Q: What is the target, and where does the antibody sit on it?

Target sequence: MQINNLNIDLFVGKKIRLRRQMLKMSQTTLGNALGISFQQIQKYEKGLNRVSAGRLMEISDILTVPISFFLCGYHAKTTAPP

Starting Fv: VH: QVQLKESGPGLVAPSQSLSITCTVSGFSLIKSIMNWVRQPPGKGLEWLGMIAGDDFAEYNSALKSRLSISKDNSKSQVFLKMNSLHTDDTARYYCARLSLSGRGYWGQGTTLTVSS VL: DIQMTQSPASLSASVGETVTITCRASGNINNFVAWYQQKQGKSPQLLVYYASKLADGVPSRFSGSGSGTQYSLKINSLQPEDFGSYYCQHLYTPPFTFGGGTKLEIK

The two are predicted to dock like this:
């Protein structure tokens, strides 16, 4: 399990979960659309698996958001102060 | 090339049921939320419902008891069924992939007339 | 359910004028807004998505703005092909309701 990038991977995962819940969509439904298990969706949402750029594009289409939604509002306290 | 084409009965009597098929190409149906929208003559757009994945659907609250949306991913088809038709259901019916990323598409629509 | 209140319902304007159409959502929709143009007898066409981003091929005289519950579509320097109907729609949570529409007519 990779610990590097935990802040950004967790942030992206929380955005995936937030939008999925706005749509009232289950992890199983999202997993089925992507051809992966709901357990893999859970790992994405908890920041435990990194989402590749290609997969994030597919997720943005399924969840009906621009891909930039998943990074909007991210602030890395050690690299980019406001 | 993205294409969406609706096909339906055209004319239906009151109290009967509507079935419209949307056939899509140029994008992955399983990886999209598909929507149905209607427009009565001279009136605005009304969202009817959506389907995601295999069978996750949400519906317009006022029409929910009469609507059913389903799809066949292997045939790239989405289906709208509506029961107990009234003359007020006369409208142009569209299938659409709605988008907040610029990758949204609409079919040309199909007209349903409900009349005796 | 979130409702979209669009105004005005109709608008007469001359070629070259600037017009603004507004939508108010009954709850915060966080820029999850699309704007469509519909010419008579045709399907709606996407103009603006995510409140302010122009769809491909849309002239720069169109612009979208707003946040929270209030959103606007502005058309600068109207052209003859801009006359038709305009709709806003939120895509925040289902149901994805539309505004009532604005008919833009030449005068």
């Amino acid at each position: 399990m990779q610990i590097n990038n935990l802040n950004i991977d967790l942030f992206v995962g929380k955005k995936i979960r937030l939008r999925r819940q706005m749509l009232k969509m289950s992890q199983t439904t999202l997993g089925n659309a992507l051809g992966i298990s709901f357990q893999q969706i859970q790992k994405y949402e908890k920041g435990l698996n990194r989402v590749s750029a290609g997969r994030l594009m597919e997720i943005s289409d399924i969840l009906t958001v621009p891909i930039s939604f998943f990074l909007c509002g991210y602030h890395a306290k050690t690299t980019a102060p406001p | 090339q993205v294409q969406l084409k609706e096909s339906g009965p055209g004319l239906v009597a009151p109290s009967q049921s509507l079935s419209i098929t949307c056939t899509v190409s140029g994008f992955s149906l399983i990886k999209s939320i598909m929507n149905w929208v209607r427009q009565p003559p001279g009136k605005g757009l009304e969202w009817l419902g959506m389907i995601a994945g295999d069978d996750f659907a949400e519906y317009n609250s006022a029409l929910k008891s009469r609507l059913s949306i389903s799809k066949d991913n292997s045939k790239s088809q989405v289906f709208l069924k509506m029961n107990s038709l009234h003359t007020d259901d006369t409208a142009r019916y569209y299938c659409a992939r709605l988008s907040l990323s610029g990758r949204g598409y609409w079919g040309q629509g199909t007209t349903l007339t409900v009349s005796s | 359910d979130i409702q979209m209140t669009q105004s005005p319902a109709s608008l007469s304007a001359s070629v070259g004028e600037t017009v603004t159409i507004t939508c108010r959502a009954s709850g915060n929709i966080n820029n999850f807004v699309a704007w469509y143009q519909q010419k008579q007898g045709k399907s709606p066409q996407l103009l603006v998505y995510y409140a302010s981003k122009l769809a491909d091929g849309v002239p720069s005289r169109f612009s979208g703005s707003g946040s929270g519950t209030q959103y606007s579509l502005k058309i600068n320097s109207l052209q003859p092909e801009d006359f038709g109907s305009y709709y806003c729609q939120h895509l925040y949570t289902p149901p994805f309701t539309f505004g009532g529409g604005t008919k833009l007519e030449i005068k």

A: It is a transcriptional regulator from Alphaproteobacteria, possibly just one domain. The largely helical site includes nonpolar Met22, Leu23, Ile62 and Phe69, charged Arg19, Glu58 and Asp61, and loops carrying Lys24 and Pro66.

All structures and binding changes here come from computation, not measurement. Numbering is sequential along each chain, and antibody residues are marked VH or VL. Each variant is compared with the reference, the best design so far.

Q: VH Lys31, in CDR-H1, lies against target Glu58 and Ile62 and forms a salt bridge with that glutamate. Would histidine in its place tighten or loosen the grip?

A: Loosen it greatly, by prediction. Histidine packs against both residues and target Leu34, but the salt bridge is gone. A shorter, mostly neutral side chain probably cannot replace that charge pairing.

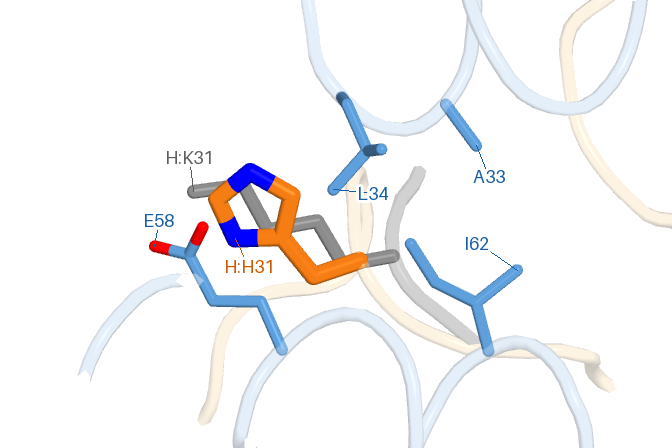
Histidine (orange) in place of VH Lys31 (gray), with target Ala33, Leu34, Glu58 and Ile62 (blue). Dashes in these pictures mark polar contacts in a single prediction; the text follows the consensus of the predictions, so the two can differ.

Q: Tell me whether tyrosine in place of that same VH Lys31 affects binding.

A: It seems to: predicted binding weakens sharply. Tyrosine packs on target Leu34, Glu58 and Ile62, hydrogen-bonds to Glu58 and makes a backbone-to-backbone bond with Ile62. These contacts apparently do not make up for the missing charge.

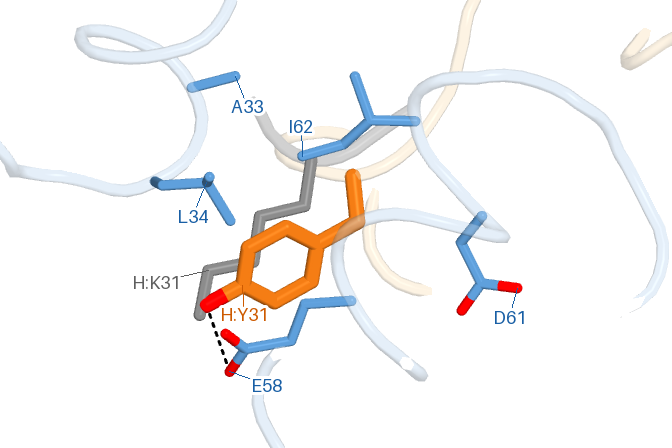
Tyrosine in place of VH Lys31, with target Leu34, Glu58 and Ile62.

Q: VH Glu58, in CDR-H2, only grazes target Lys24. With aspartate in its place, how does the variant compare?

A: It is expected to bind comparably, so the reference stays. Aspartate forms a salt bridge with target Lys24, but at the edge of the site, water may compete well enough to cancel the benefit.

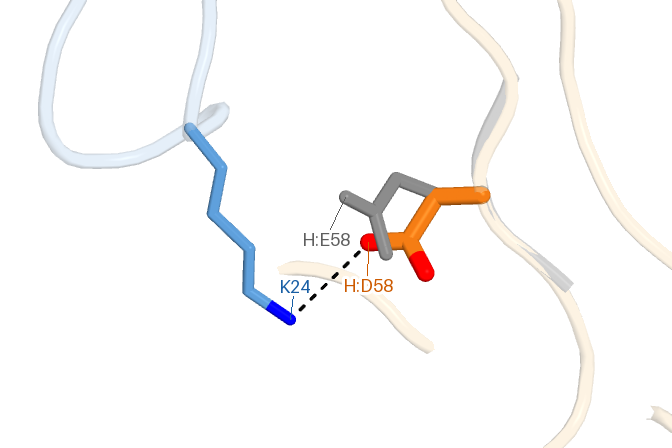
Aspartate in place of VH Glu58, with target Lys24.

Q: VH Ile33, in CDR-H1, rests on target Leu23 and Ile62. With alanine in its place, would the antibody hold on more firmly?

A: No, less firmly in the model. Alanine merely brushes target Asp61, Ile62 and Thr64. Elsewhere, VH Lys31 and VH Phe56 lose some packing, while VH Asp55, VH Leu100 and VH Arg103 gain contacts. A methyl group is probably too small to cover this hydrophobic patch.

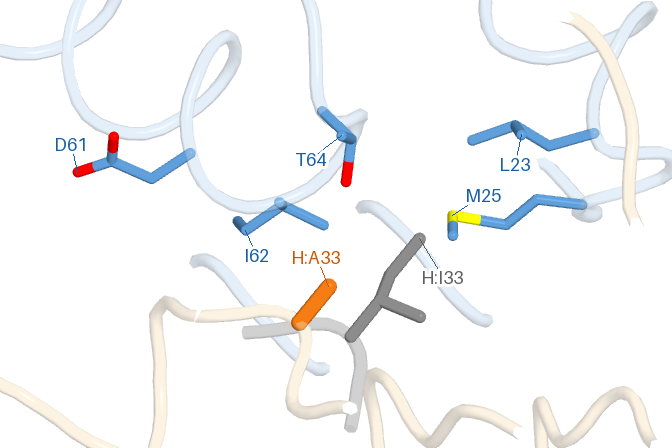
Alanine in place of VH Ile33, with target Leu23, Asp61, Ile62 and Thr64.

Q: Back at VH Glu58, with its faint touch on target Lys24, would glutamine tighten or loosen the grip?

A: Neither, the prediction suggests. Glutamine just skims target Leu23 and Lys24. With both an acid and an amide tolerated, charge here seems to matter little.

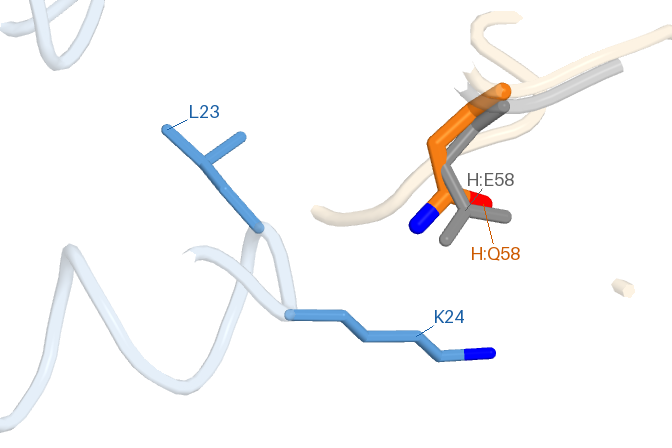
Glutamine in place of VH Glu58, with target Leu23 and Lys24.

Q: VL Tyr50, in CDR-L2, sits against target Pro66. Does lysine in its place affect binding?

A: It seems to: computed binding is far weaker. The variant has no reliable placement on the target, so its contacts are unknown. Aromatic rings pack well on proline, and a flexible, charged chain may be a poor stand-in.

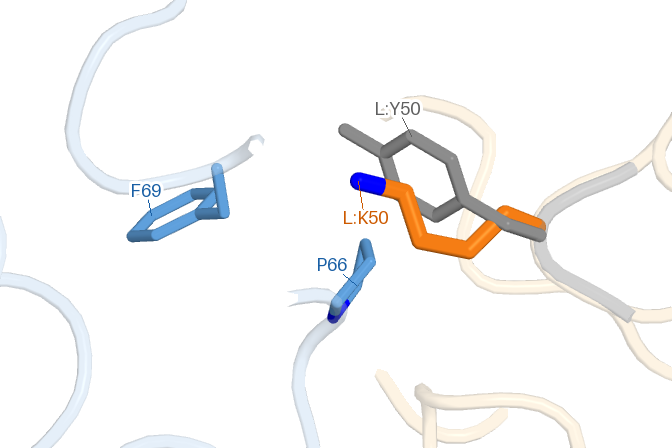
Lysine in place of VL Tyr50, overlaid on the reference pose, with target Pro66 and Phe69.

Q: VH Arg103, in CDR-H3, makes a salt bridge with target Asp61. How does valine in its place compare?

A: It is predicted to bind much worse than the reference. Valine cannot pair with an acid, which may be the cause, but the model settles on no trustworthy pose to check this against.

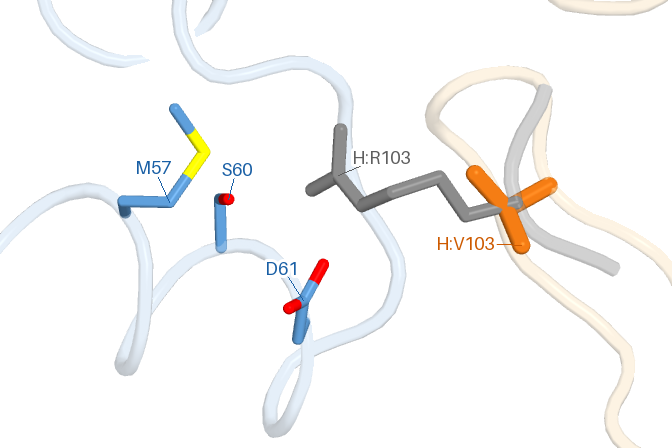
Valine in place of VH Arg103, overlaid on the reference pose, with target Met57, Ser60 and Asp61.

Q: VH Ser101, in the same loop, lightly touches target Asp61, Val65 and Pro66. Would glycine in its place give a firmer hold?

A: No, the modelled hold is about as firm as before. Glycine still brushes target Val65 and Pro66, so the serine side chain seems to contribute little in this reference.

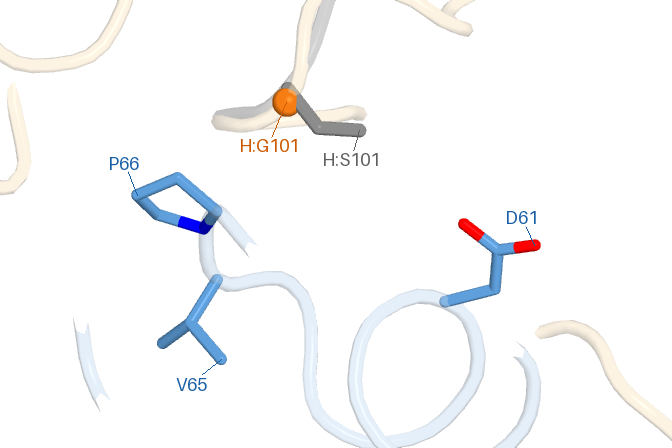
Glycine in place of VH Ser101, with target Asp61, Val65 and Pro66.

Q: VH Arg97, at the base of CDR-H3, also forms a salt bridge with target Asp61. Would proline in its place tighten or loosen the grip?

A: Loosen it substantially, according to the prediction. Proline makes no stable target contact, VH Arg103 loses its own bridge to Asp61, and VH Lys31 stops packing on target Glu58. Besides removing a charge, proline may distort the loop.

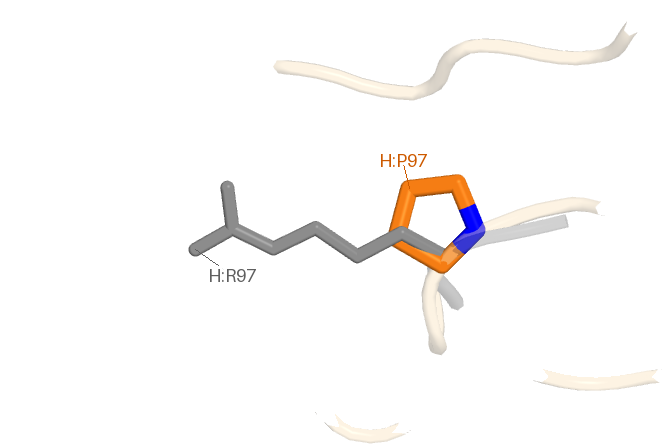
Proline in place of VH Arg97, with the reference overlaid on the new pose and no target residue near enough to draw.

Q: VH Gly53, in CDR-H2, just reaches target Thr29. Tell me whether lysine in its place affects binding.

A: It appears to: predicted binding falls steeply, and no dependable pose emerges. There may be no room for a long side chain, or the loop may need glycine's flexibility.

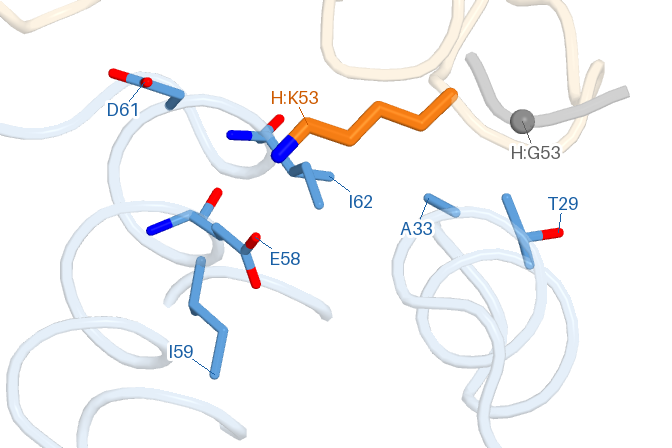
Lysine in place of VH Gly53, overlaid on the reference pose, with target Thr29, Ala33, Glu58 and Ile62.

Q: How does valine in place of VL Tyr50, the ring against target Pro66, compare with the reference?

A: It is computed to bind far worse. Valine still packs on Pro66, and VH Leu100 joins it, so the contacts alone do not explain the drop. The breadth of the ring may matter.

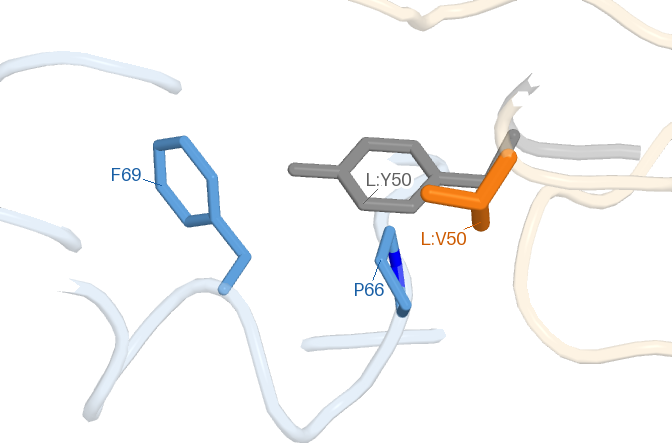
Valine in place of VL Tyr50, with target Pro66 and Phe69.

Q: VL Phe32, in CDR-L1, nestles against target Arg19, Met22, Val65 and Phe69. With tyrosine in its place, would the hold be firmer?

A: No, it is expected to be less firm. The ring keeps its other partners but loses target Val65. The added hydroxyl probably fits poorly in this largely nonpolar spot.

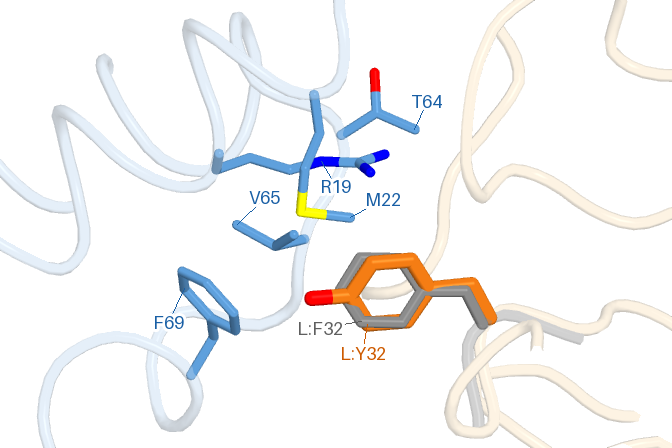
Tyrosine in place of VL Phe32, with target Arg19, Met22, Val65 and Phe69.

Q: Would glutamine in place of VL Tyr50, against target Pro66, tighten or loosen the grip?

A: Loosen it in the model, though less than lysine or valine. Glutamine packs on Pro66, and VH Lys31 gains a backbone bond with target Ile62. Charged, nonpolar and polar replacements all fall short, suggesting a preference for the ring.

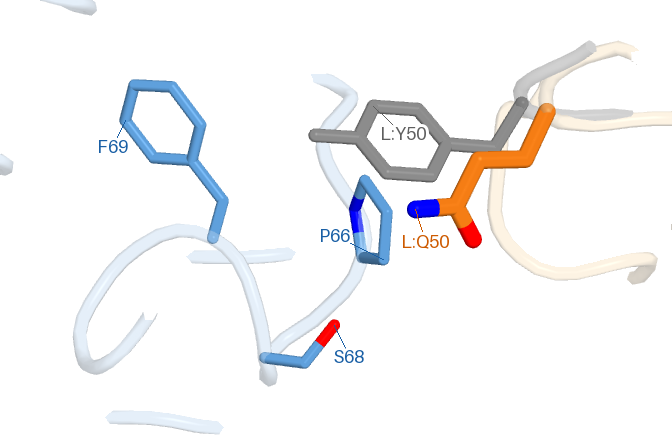
Glutamine in place of VL Tyr50, with target Pro66, Ser68 and Phe69.

Q: VL Leu91, in CDR-L3, hydrogen-bonds through its backbone to target Arg19. Does isoleucine in its place affect binding?

A: It seems to: predicted binding improves, and this variant becomes the reference. The same backbone bond remains, so the contacts give no explanation. Branching nearer the backbone might steady the loop.

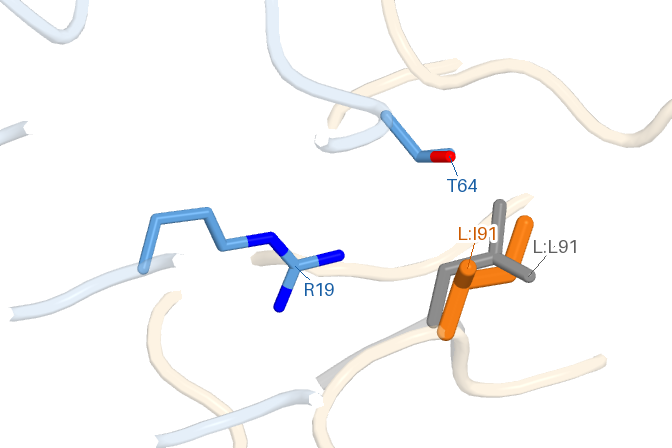
Isoleucine in place of VL Leu91, with target Arg19 and Thr64.

Q: In this reference, VH Arg97 only grazes target Asp61. How does methionine in its place compare?

A: It is predicted to bind far worse. Methionine has no lasting target contact, and the antibody sits differently. Since proline also accompanies a large loss, arginine may help position CDR-H3 or supply charge near Asp61, even without a close salt bridge.

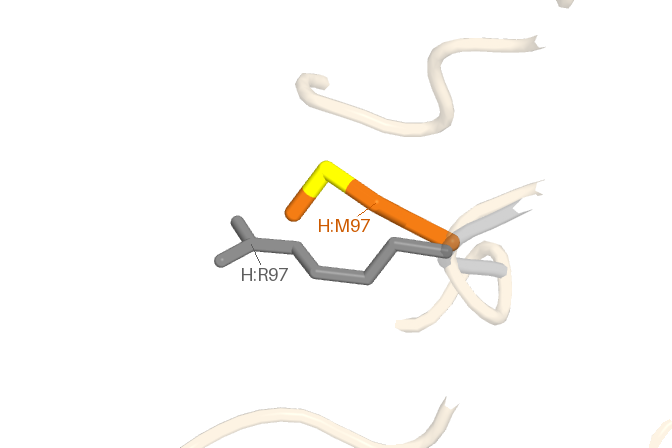
Methionine in place of VH Arg97, with the reference overlaid on the new pose and no target residue near enough to draw.

Q: VH Ser32, in CDR-H1, makes only glancing contact with target Ile62. Would histidine in its place give a firmer hold?

A: Yes, the modelled hold is firmer, and this becomes the reference, keeping VL Ile91. Histidine packs on target Asp61, plausibly filling space that serine leaves empty. VH Lys31 trades packing on target Ile62 for a backbone bond with it, and VH Ser101 takes over from VL Tyr50 against target Pro66.

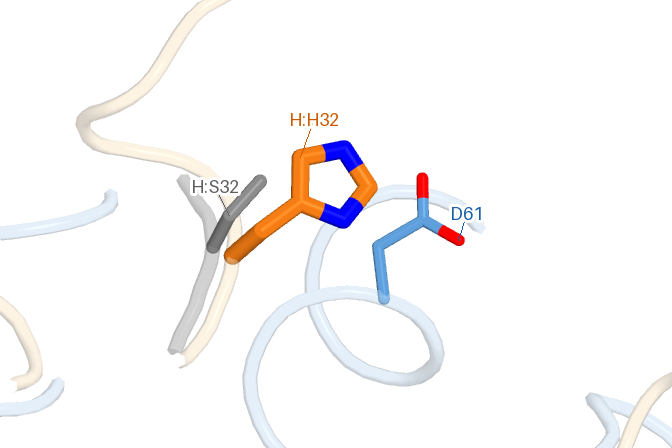
Histidine in place of VH Ser32, with target Asp61.

Q: VH Lys31 now has its salt bridge to target Glu58 and hydrogen bonds to the backbones of target Ala33 and Ile62. Would glycine in its place tighten or loosen the grip?

A: Loosen it greatly, by prediction. Glycine only skims target Ala33 and Ile62. VH His32, VH Ser101 and VL Thr93 lose contacts, although VH Ile33 and VH Leu100 gain packing. As with histidine and tyrosine here, the lost salt bridge is the likeliest cause.

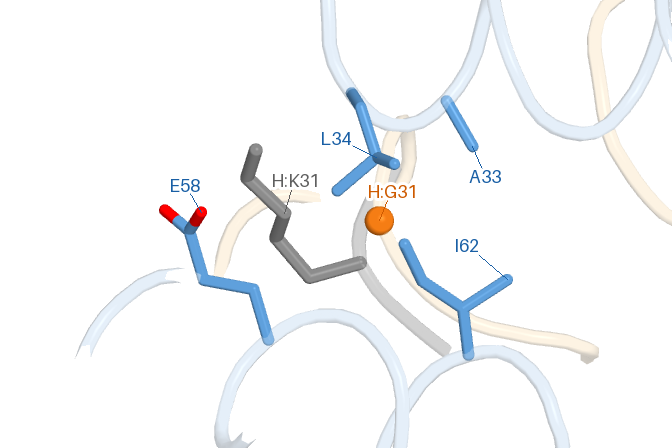
Glycine in place of VH Lys31, with target Ala33, Glu58 and Ile62.

Q: Which design is best overall?

A: The one with isoleucine in place of VL Leu91 and histidine in place of VH Ser32. It is predicted to bind better than the starting Fv, with a confidently modelled interface.

Final Fv: VH: QVQLKESGPGLVAPSQSLSITCTVSGFSLIKHIMNWVRQPPGKGLEWLGMIAGDDFAEYNSALKSRLSISKDNSKSQVFLKMNSLHTDDTARYYCARLSLSGRGYWGQGTTLTVSS VL: DIQMTQSPASLSASVGETVTITCRASGNINNFVAWYQQKQGKSPQLLVYYASKLADGVPSRFSGSGSGTQYSLKINSLQPEDFGSYYCQHIYTPPFTFGGGTKLEIK

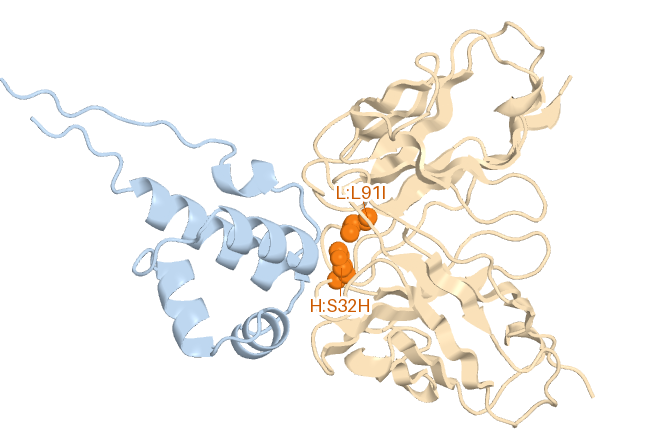
The whole final complex, target pale blue and antibody pale orange, with VH His32 and VL Ile91 as orange spheres.

Q: What does this target want from a binder?

A: The predictions favor a long, positive side chain at VH Lys31 facing target Glu58, and histidine at VH position 32 against target Asp61. They also favor keeping VH Arg97 and VH Arg103, although neither retains its salt bridge in the final model.

On the nonpolar surface, they favor the bulk of VH Ile33 against target Leu23 and the plain ring of VL Phe32 by target Met22, Val65 and Phe69. VL Tyr50 outperforms its replacements, though its packing on target Pro66 does not persist. Isoleucine is preferred to leucine at VL position 91, whose backbone bonds to target Arg19. VH Phe56, VL Tyr92, VL Pro94 and VL Phe96 also line the interface but are untested.

VH Glu58 and VH Ser101 tolerate the modest substitutions tried. The predictions argue against removing the positive charges above, shrinking VH Ile33, adding a hydroxyl to VL Phe32 or putting lysine in place of VH Gly53.